Q: What is the target?

A: It is the H protein of the glycine cleavage system, paired here with a 90-residue minibinder.

Q: The target sequence is: MAEIPQDLVYTRTHEWARIEGDAATVGITDHAQEELGDVVFVELPEVGSSVQAGEPFGTIESVKAVSDLYSPVSGEVTEVNTSLEESPEKVNEDPYGEGWLLRVRLSEEPDLLSPEEYARRLEEEE

The starting binder sequence is: SLRYREDMKAAEEYVKMARAILDEYVGKVKREEDKEELREIFEAVKGSLQKRAEKGKPEKLPKILGSMKRLMPKTLREIRERNARLGLNQ

The two are predicted to dock like this:
């Protein structure tokens, strides 16, 4: 069973967000990293750029696939996880912790799936 | 442009380095299925190297090669552990 932390919100495309006031931290779910396999490269936007909910913001490249990363939120990128340049395997090893991708200062209220709704989304894929 | 050509030449050099790493690790396994697993890593790395050069990002090439250098020994270890569990020749 894939891990689905109860303190996060989710996209249908397997990104998570941790919302703390007007800030969000973004990553991919345990399900997503399992489906991708070993990650070799992550392409992230620059700090100061804008992201839009539901639009691609970067790519993740693994031994099995190349996937777009879709933003769960809209706003300005305030941080990116630069450790992934040297250690992209953190995405596989700790997708909800050290494998975080970017942080965003929110420009609008996010509209995302609860953990329970995301769990139902995963069951639909089966 | 001249920069594009220089970036693609740099990627070509990094692909050669990645191929040398692949050749080293393929030589450490006997099963064709295991060799193919290692080749898949090389192909993903090659694609990533070429894509970064095409986007004018040659500073990313050493990082991608570094990922391969960490991933290959990890994958070899996993192959050997799996083969031992399954009683397969390695």
């Amino acid at each position: 069973m894939a891990e689905i932390p109860q303190d996060l919100v989710y996209t249908r495309t397997h990104e998570w967000a941790r919302i703390e006031g007007d800030a969000a931290t973004v990553g991919i779910t345990d399900h997503a990293q399992e489906e991708l396999g070993d990650v070799v490269f992550v392409e992230l936007p620059e700090v100061g750029s804008s992201v839009q909910a539901g639009e691609p913001f970067g790519t993740i490249e693994s031994v099995k696939a190349v996937s777009d990363l879709y933003s769960p939120v809209s706003g300005e990128v305030t941080e990116v996880n630069t450790s992934l340049e040297e250690s992209p395997e953190k995405v596989n090893e700790d997708p909800y912790g050290e494998g975080w991708l970017l942080r965003v200062r929110l420009s609008e209220e996010p509209d995302l799936l609860s953990p329970e709704e995301y769990a139902r989304r995963l069951e639909e894929e089966e | 442009s001249l920069r594009y050509r220089e970036d693609m030449k740099a990627a070509e050099e990094y692909v050669k380095m990645a191929r040398a790493i692949l050749d080293e690790y393929v030589g450490k396994v006997k099963r064709e299925e295991d060799k193919e697993e290692l080749r898949e890593i090389f192909e993903a790395v090659k694609g990533s190297l070429q894509k970064r050069a095409e986007k004018g990002k040659p500073e990313k090439l050493p990082k991608i090669l570094g990922s391969m250098k960490r991933l290959m020994p990890k994958t070899l270890r996993e192959i050997r552990e799996r083969n031992a569990r399954l009683g397969l020749n390695q």

Where do they meet?

A: The target site has a hydrophobic middle, V40, F41 and V63, bordered by acidic D38, E43, E61, E85, E86 and E89. The binder covers it with helices 2 and 3. All structures and outcomes here come from computed predictions of the interface, with no experimental support.

Q: What does A44V/R70K do to the binder?

A: A44 in helix 2 rests against target V63, while R70 in helix 3 hydrogen-bonds to the backbone of target E86 and forms a salt bridge with E89. Predicted affinity rises, and this mutant becomes the parent sequence, the base for further mutations. V44 and K70 keep the same partners. Valine may fill the space beside target V63 better, but neither mutation can be credited alone.

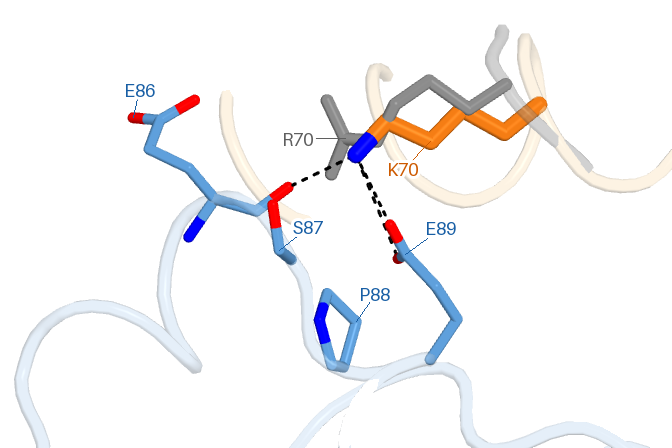
R70K near target E86, S87, P88 and E89, with the old side chain gray, the new one orange and target residues blue. Throughout, dashed lines are the polar contacts of just the one model drawn; the description keeps to bonds found in a majority of the models.

Q: What about S48N/K74H?

A: S48 in helix 2 hydrogen-bonds to target E61, and K74 in helix 3 pairs with target D38. The mutant scores far below the parent sequence. It has no reliable placement on the target, so its contacts are unknown. Losing the lysine's charge or crowding the serine's position could be responsible.

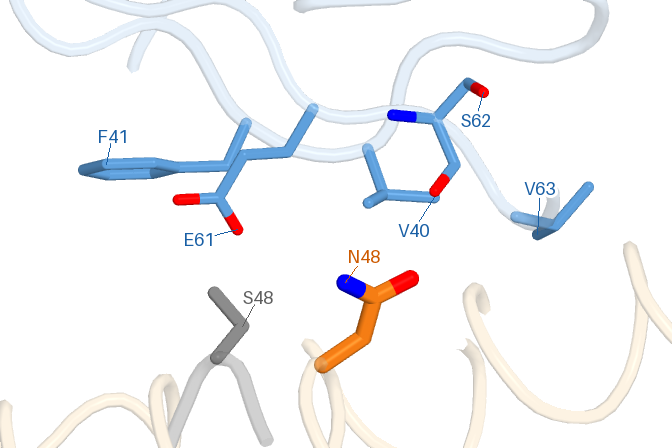
S48N with target V40, F41, E61, S62 and V63.

Q: And K51H by itself?

A: K51 in helix 2 makes a salt bridge with target E61. Predicted affinity falls sharply, and the binding geometry becomes uncertain. Histidine is shorter and mostly uncharged at neutral pH, so it probably cannot maintain that pairing.

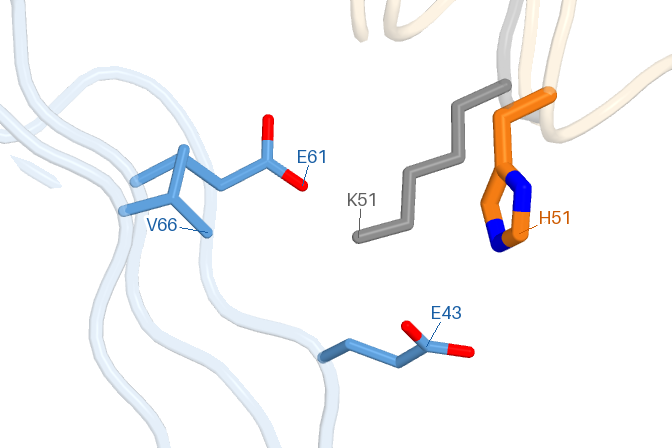
K51H beside target E43, E61 and V66.

Q: How does K70N fare?

A: K70 engages the target's E86 backbone and E89 side chain. The mutation is predicted to be strongly deleterious, leaving no dependable model of the complex. Asparagine can donate hydrogen bonds, but the site likely needs the reach and charge that lysine and arginine share.

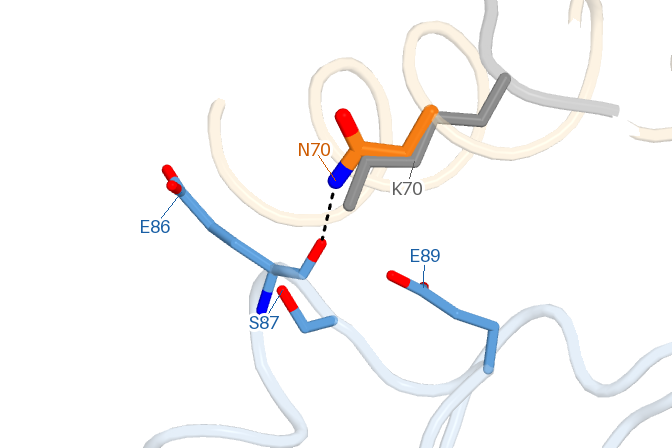
K70N beside target E86, S87 and E89.

Q: What happens with R52D?

A: R52 in helix 2 lies against target F41 and forms salt bridges with E43 and E61. Predicted affinity is far lower, and the binder's position is unresolved. Aspartate would put a negative charge near those glutamates, so repulsion is a plausible cause.

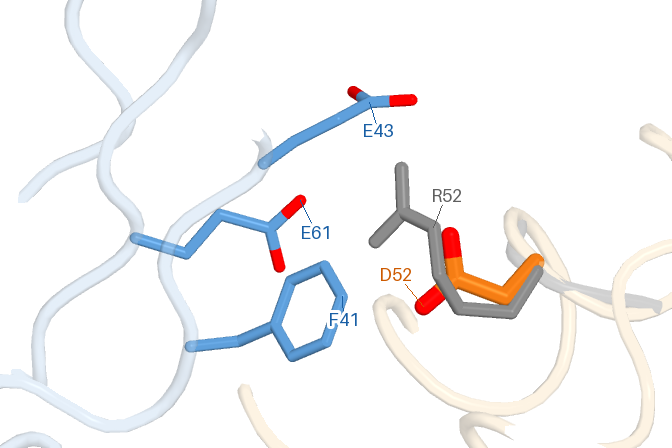
R52D overlaid on the parent sequence's pose, with target F41, E43 and E61.

Q: What about S48D/K60R?

A: S48 hydrogen-bonds to target E61, while K60 in helix 3 touches target F41 and pairs with E85. This mutant scores far below the parent sequence and cannot be placed with confidence. D48 may repel target E61, though arginine could also fit poorly at position 60.

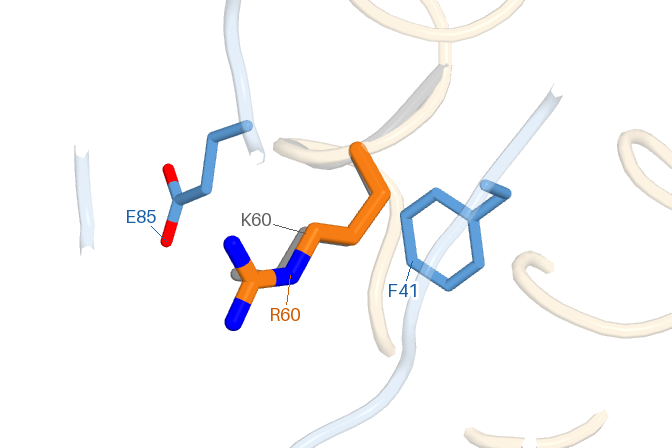
K60R overlaid on the parent sequence's pose, with target F41 and E85.

Q: And I64T/K70R?

A: I64 in helix 3 sits against target F41, and K70 holds target E86 and E89. The modelled interface deteriorates severely, with no trustworthy arrangement remaining. Since arginine makes the same contacts in the starting binder, suspicion falls on the smaller, more polar T64, although its effect is not isolated.

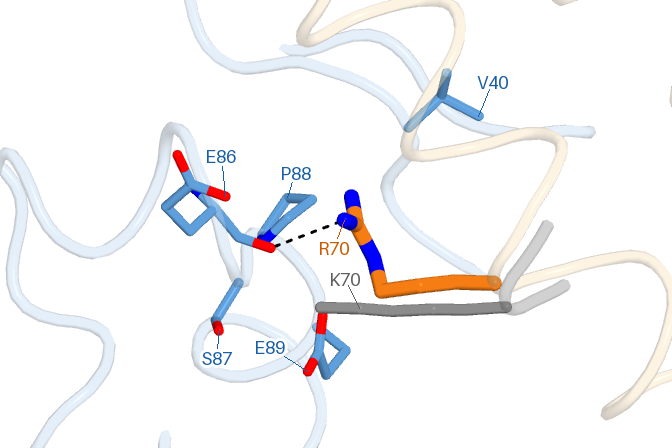
K70R among target V40, E86, S87, P88 and E89.

Q: What does S48K/K51L do?

A: S48 and K51 both engage target E61, by a hydrogen bond and a salt bridge respectively. Predicted affinity falls steeply, and the new contacts cannot be read reliably. A lysine one helical turn away apparently cannot stand in for the original arrangement.

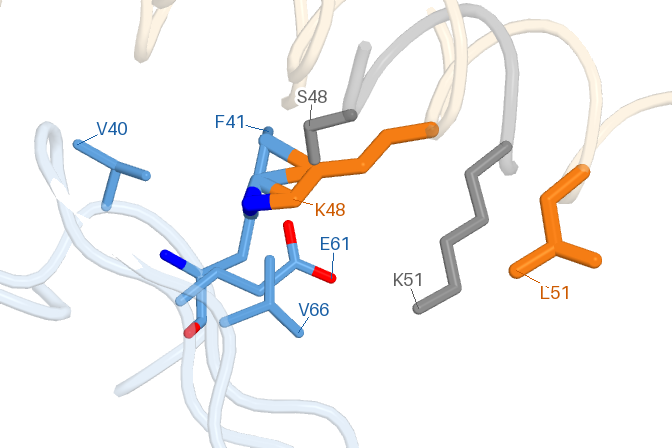
S48K/K51L with target V40, F41, E61 and V66.

Q: How about R52I/K70V?

A: R52 contacts target F41, E43 and E61, while K70 contacts target E86 and E89. The pair is predicted to be highly deleterious, and no clear binding mode emerges. Short hydrophobic side chains cannot form salt bridges, which may be costly at either position.

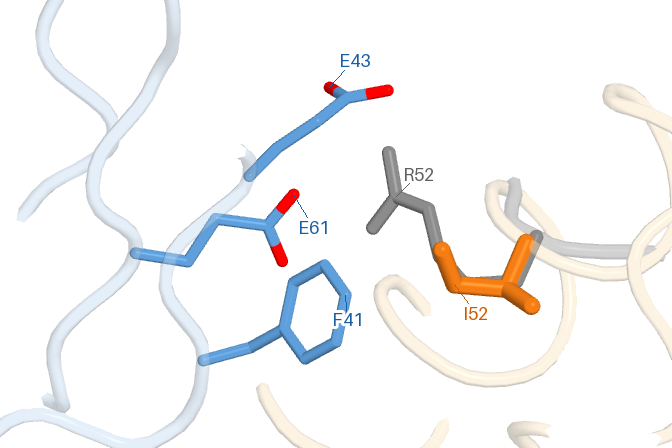
R52I overlaid on the parent sequence's pose, with target F41, E43 and E61.

Q: What happens with K51R?

A: K51 pairs with target E61. Predicted affinity is higher, so K51R joins the parent sequence. R51 keeps the same salt bridge, and the contacts alone do not explain the gain. Its longer side chain and broad guanidinium group may meet the carboxylate more favorably.

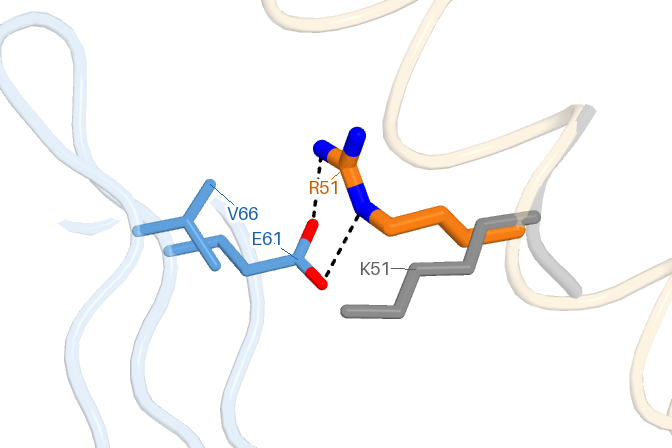
K51R beside target E61 and V66.

Q: And K60H?

A: K60 lies against target F41 and pairs with E85. The mutant scores far below the parent sequence. H60 still touches target F41, but the salt bridge disappears, and binder K63 stops packing against target E86. This suggests that packing at position 60 is insufficient without the charge.

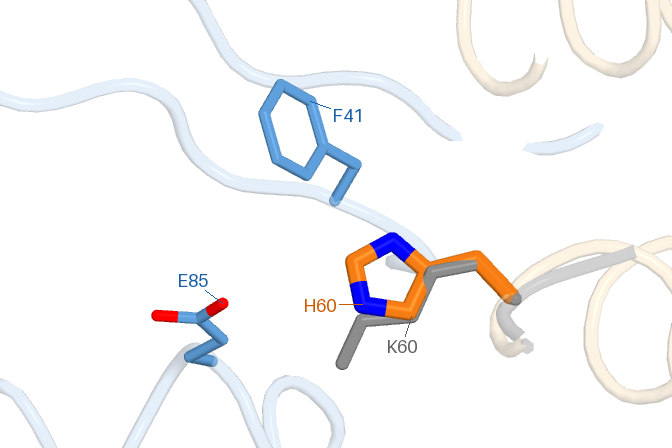
K60H near target F41 and E85, with the previous binder overlaid on the new pose.

Q: What about V45F/K55H?

A: Both sit in helix 2, where V45 only grazes target V40 and K55 forms a salt bridge with target E43. The modelled interface deteriorates markedly. F45 now presses against target V40, but H55 has no stable partner. Packing is also lost between binder K63 and target E86, and between binder S67 and target V40. The missing salt bridge, displacement by the bulky ring, or both may be responsible.

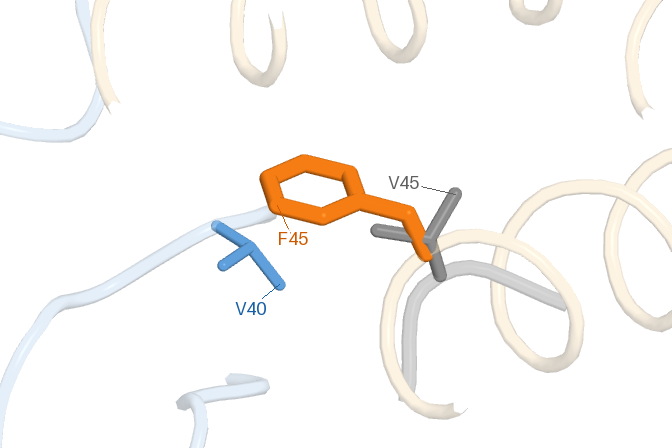
V45F beside target V40.

Q: How does R52W fare?

A: R52 combines packing against target F41 with salt bridges to E43 and E61. Predicted affinity is much lower. W52 lies against target F41 and E43, but that contact apparently cannot repay the lost charge pairing.

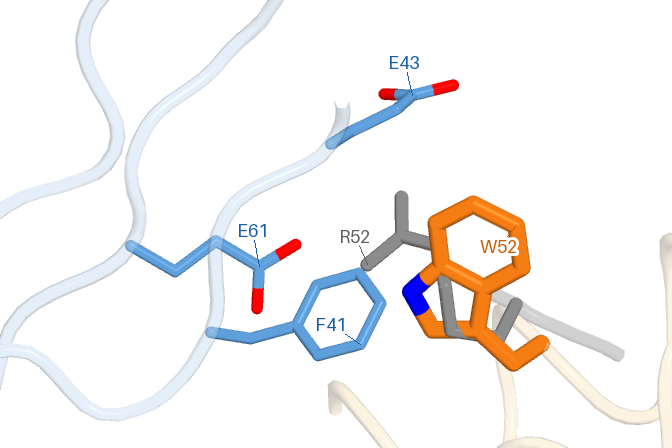
R52W with target F41, E43 and E61.

Q: And R52F?

A: It replaces the same arginine between target F41, E43 and E61. This mutant also scores far below the parent sequence. F52 touches target F41 and E43, and binder I41 picks up contact with target V63, yet the salt bridges are gone. The substitutions at position 52 consistently point to a need for positive charge.

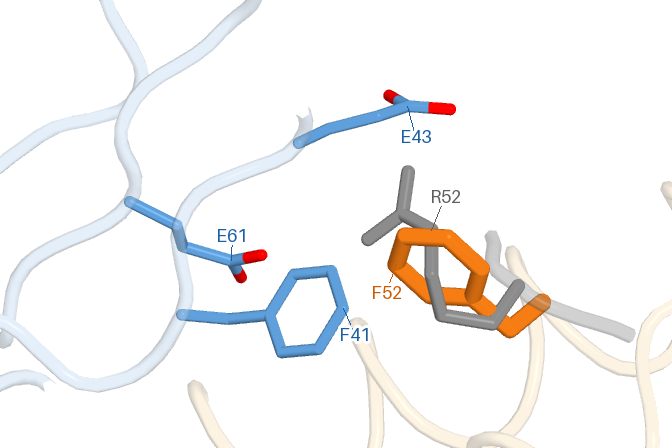
R52F with target F41, E43 and E61.

Q: What does L71I do?

A: L71 in helix 3 rests against target D38. The modelled interface improves, and L71I is carried into the parent sequence. I71 touches target V40 and V63 as well as D38, while binder I41 and K74 gain packing against target V63 and D38 respectively. Isoleucine branches closer to the backbone, a shape that seems to suit this hydrophobic patch.

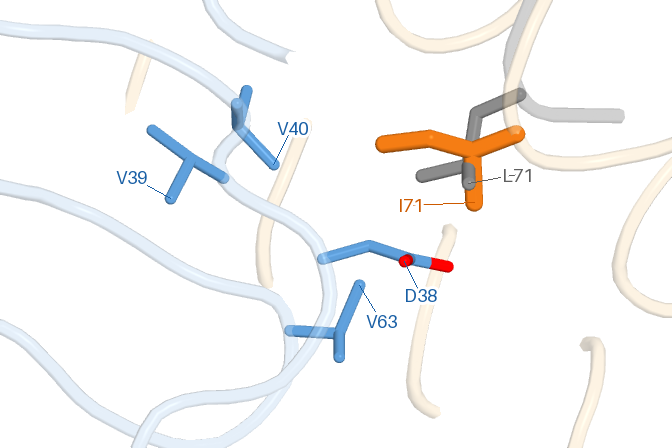
L71I among target D38, V39, V40 and V63.

Q: What about R51K/K60R?

A: R51 pairs with target E61, and K60 contacts target F41 and E85. Predicted affinity falls a long way, and the binder's placement is uncertain. R51K undoes an earlier gain, but lysine there is compatible with a well-defined complex. K60R therefore probably contributes, perhaps through its different shape, though it is not tested alone.

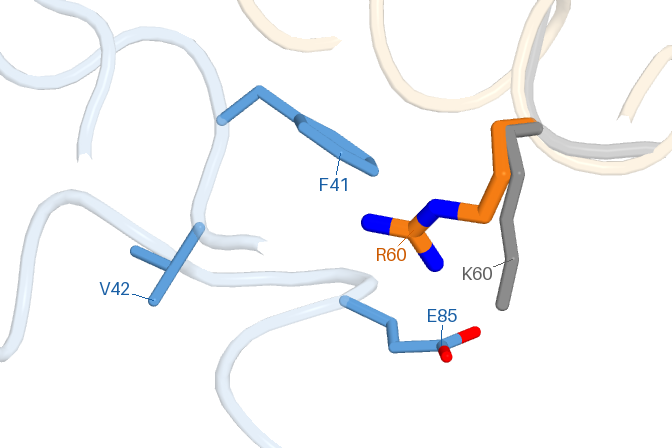
K60R overlaid on the parent sequence's pose, with target F41, V42 and E85.

Q: And K60M/K63I?

A: K60 contacts target F41 and E85. K63, also in helix 3, lies along target E85 and E86 and forms a salt bridge with the latter. Together the mutations are predicted to be strongly deleterious. M60 retains only target F41, and I63 only target E85. The lost pairing at position 60 is a likely factor, as with K60H, and reduced contact at 63 may add to it.

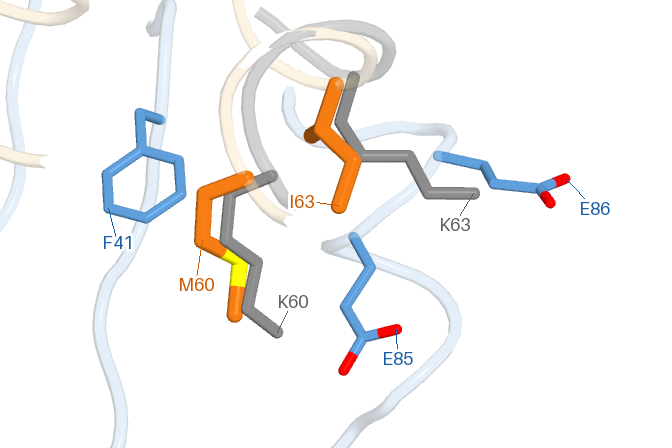
K60M/K63I with target F41, E85 and E86.

Q: What happens with K63F?

A: K63 touches target E85 and E86, pairing with the charge of E86. The mutant scores above the parent sequence and replaces it. F63 gives up the salt bridge but stays against both glutamates. Its ring may cover their aliphatic portions well, suggesting that packing matters more than charge here.

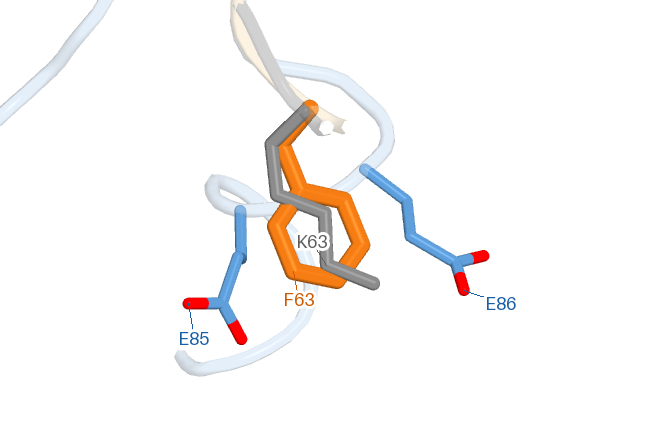
K63F beside target E85 and E86.

Q: Which design ranks highest overall?

A: The binder carrying A44V/K51R/K63F/R70K/L71I, which scores far above the start and has a confidently predicted interface. Its sequence is: SLRYREDMKAAEEYVKMARAILDEYVGKVKREEDKEELREIFEVVKGSLQRRAEKGKPEKLPFILGSMKKIMPKTLREIRERNARLGLNQ

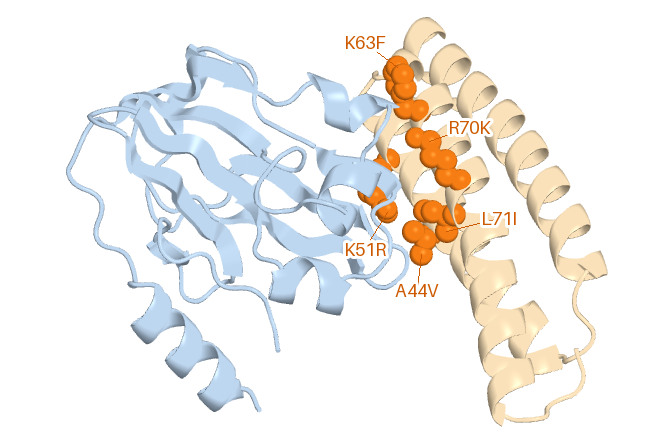
The whole final complex, with the target pale blue, the binder pale orange and side chains that differ from the start as orange spheres.

Q: What does this target want from a binder?

A: The predictions favor long, positive side chains facing its acidic border. The clearest cases are binder R51 at target E61, R52 at target E43 and E61, K60 at target E85, and K70 at target E89. Binder K55 and K74, paired with target E43 and D38, and the small, polar S48 at target E61 also look worth keeping, though that evidence comes from double mutants.

In the middle, they favor branched hydrophobic residues: binder I41 and V44 against target V63, I64 against target F41, and I71 across target V40 and V63. Binder S67 adds a hydrogen bond to the target's V40 backbone, and an aromatic ring suits binder position 63.

They disfavor acidic residues near target E61, and histidine or other neutral side chains at binder positions 51, 52, 60 and 70, even where packing survives. Lysine and arginine should not be assumed interchangeable: the modelled interface prefers arginine at 51 and probably lysine at 60.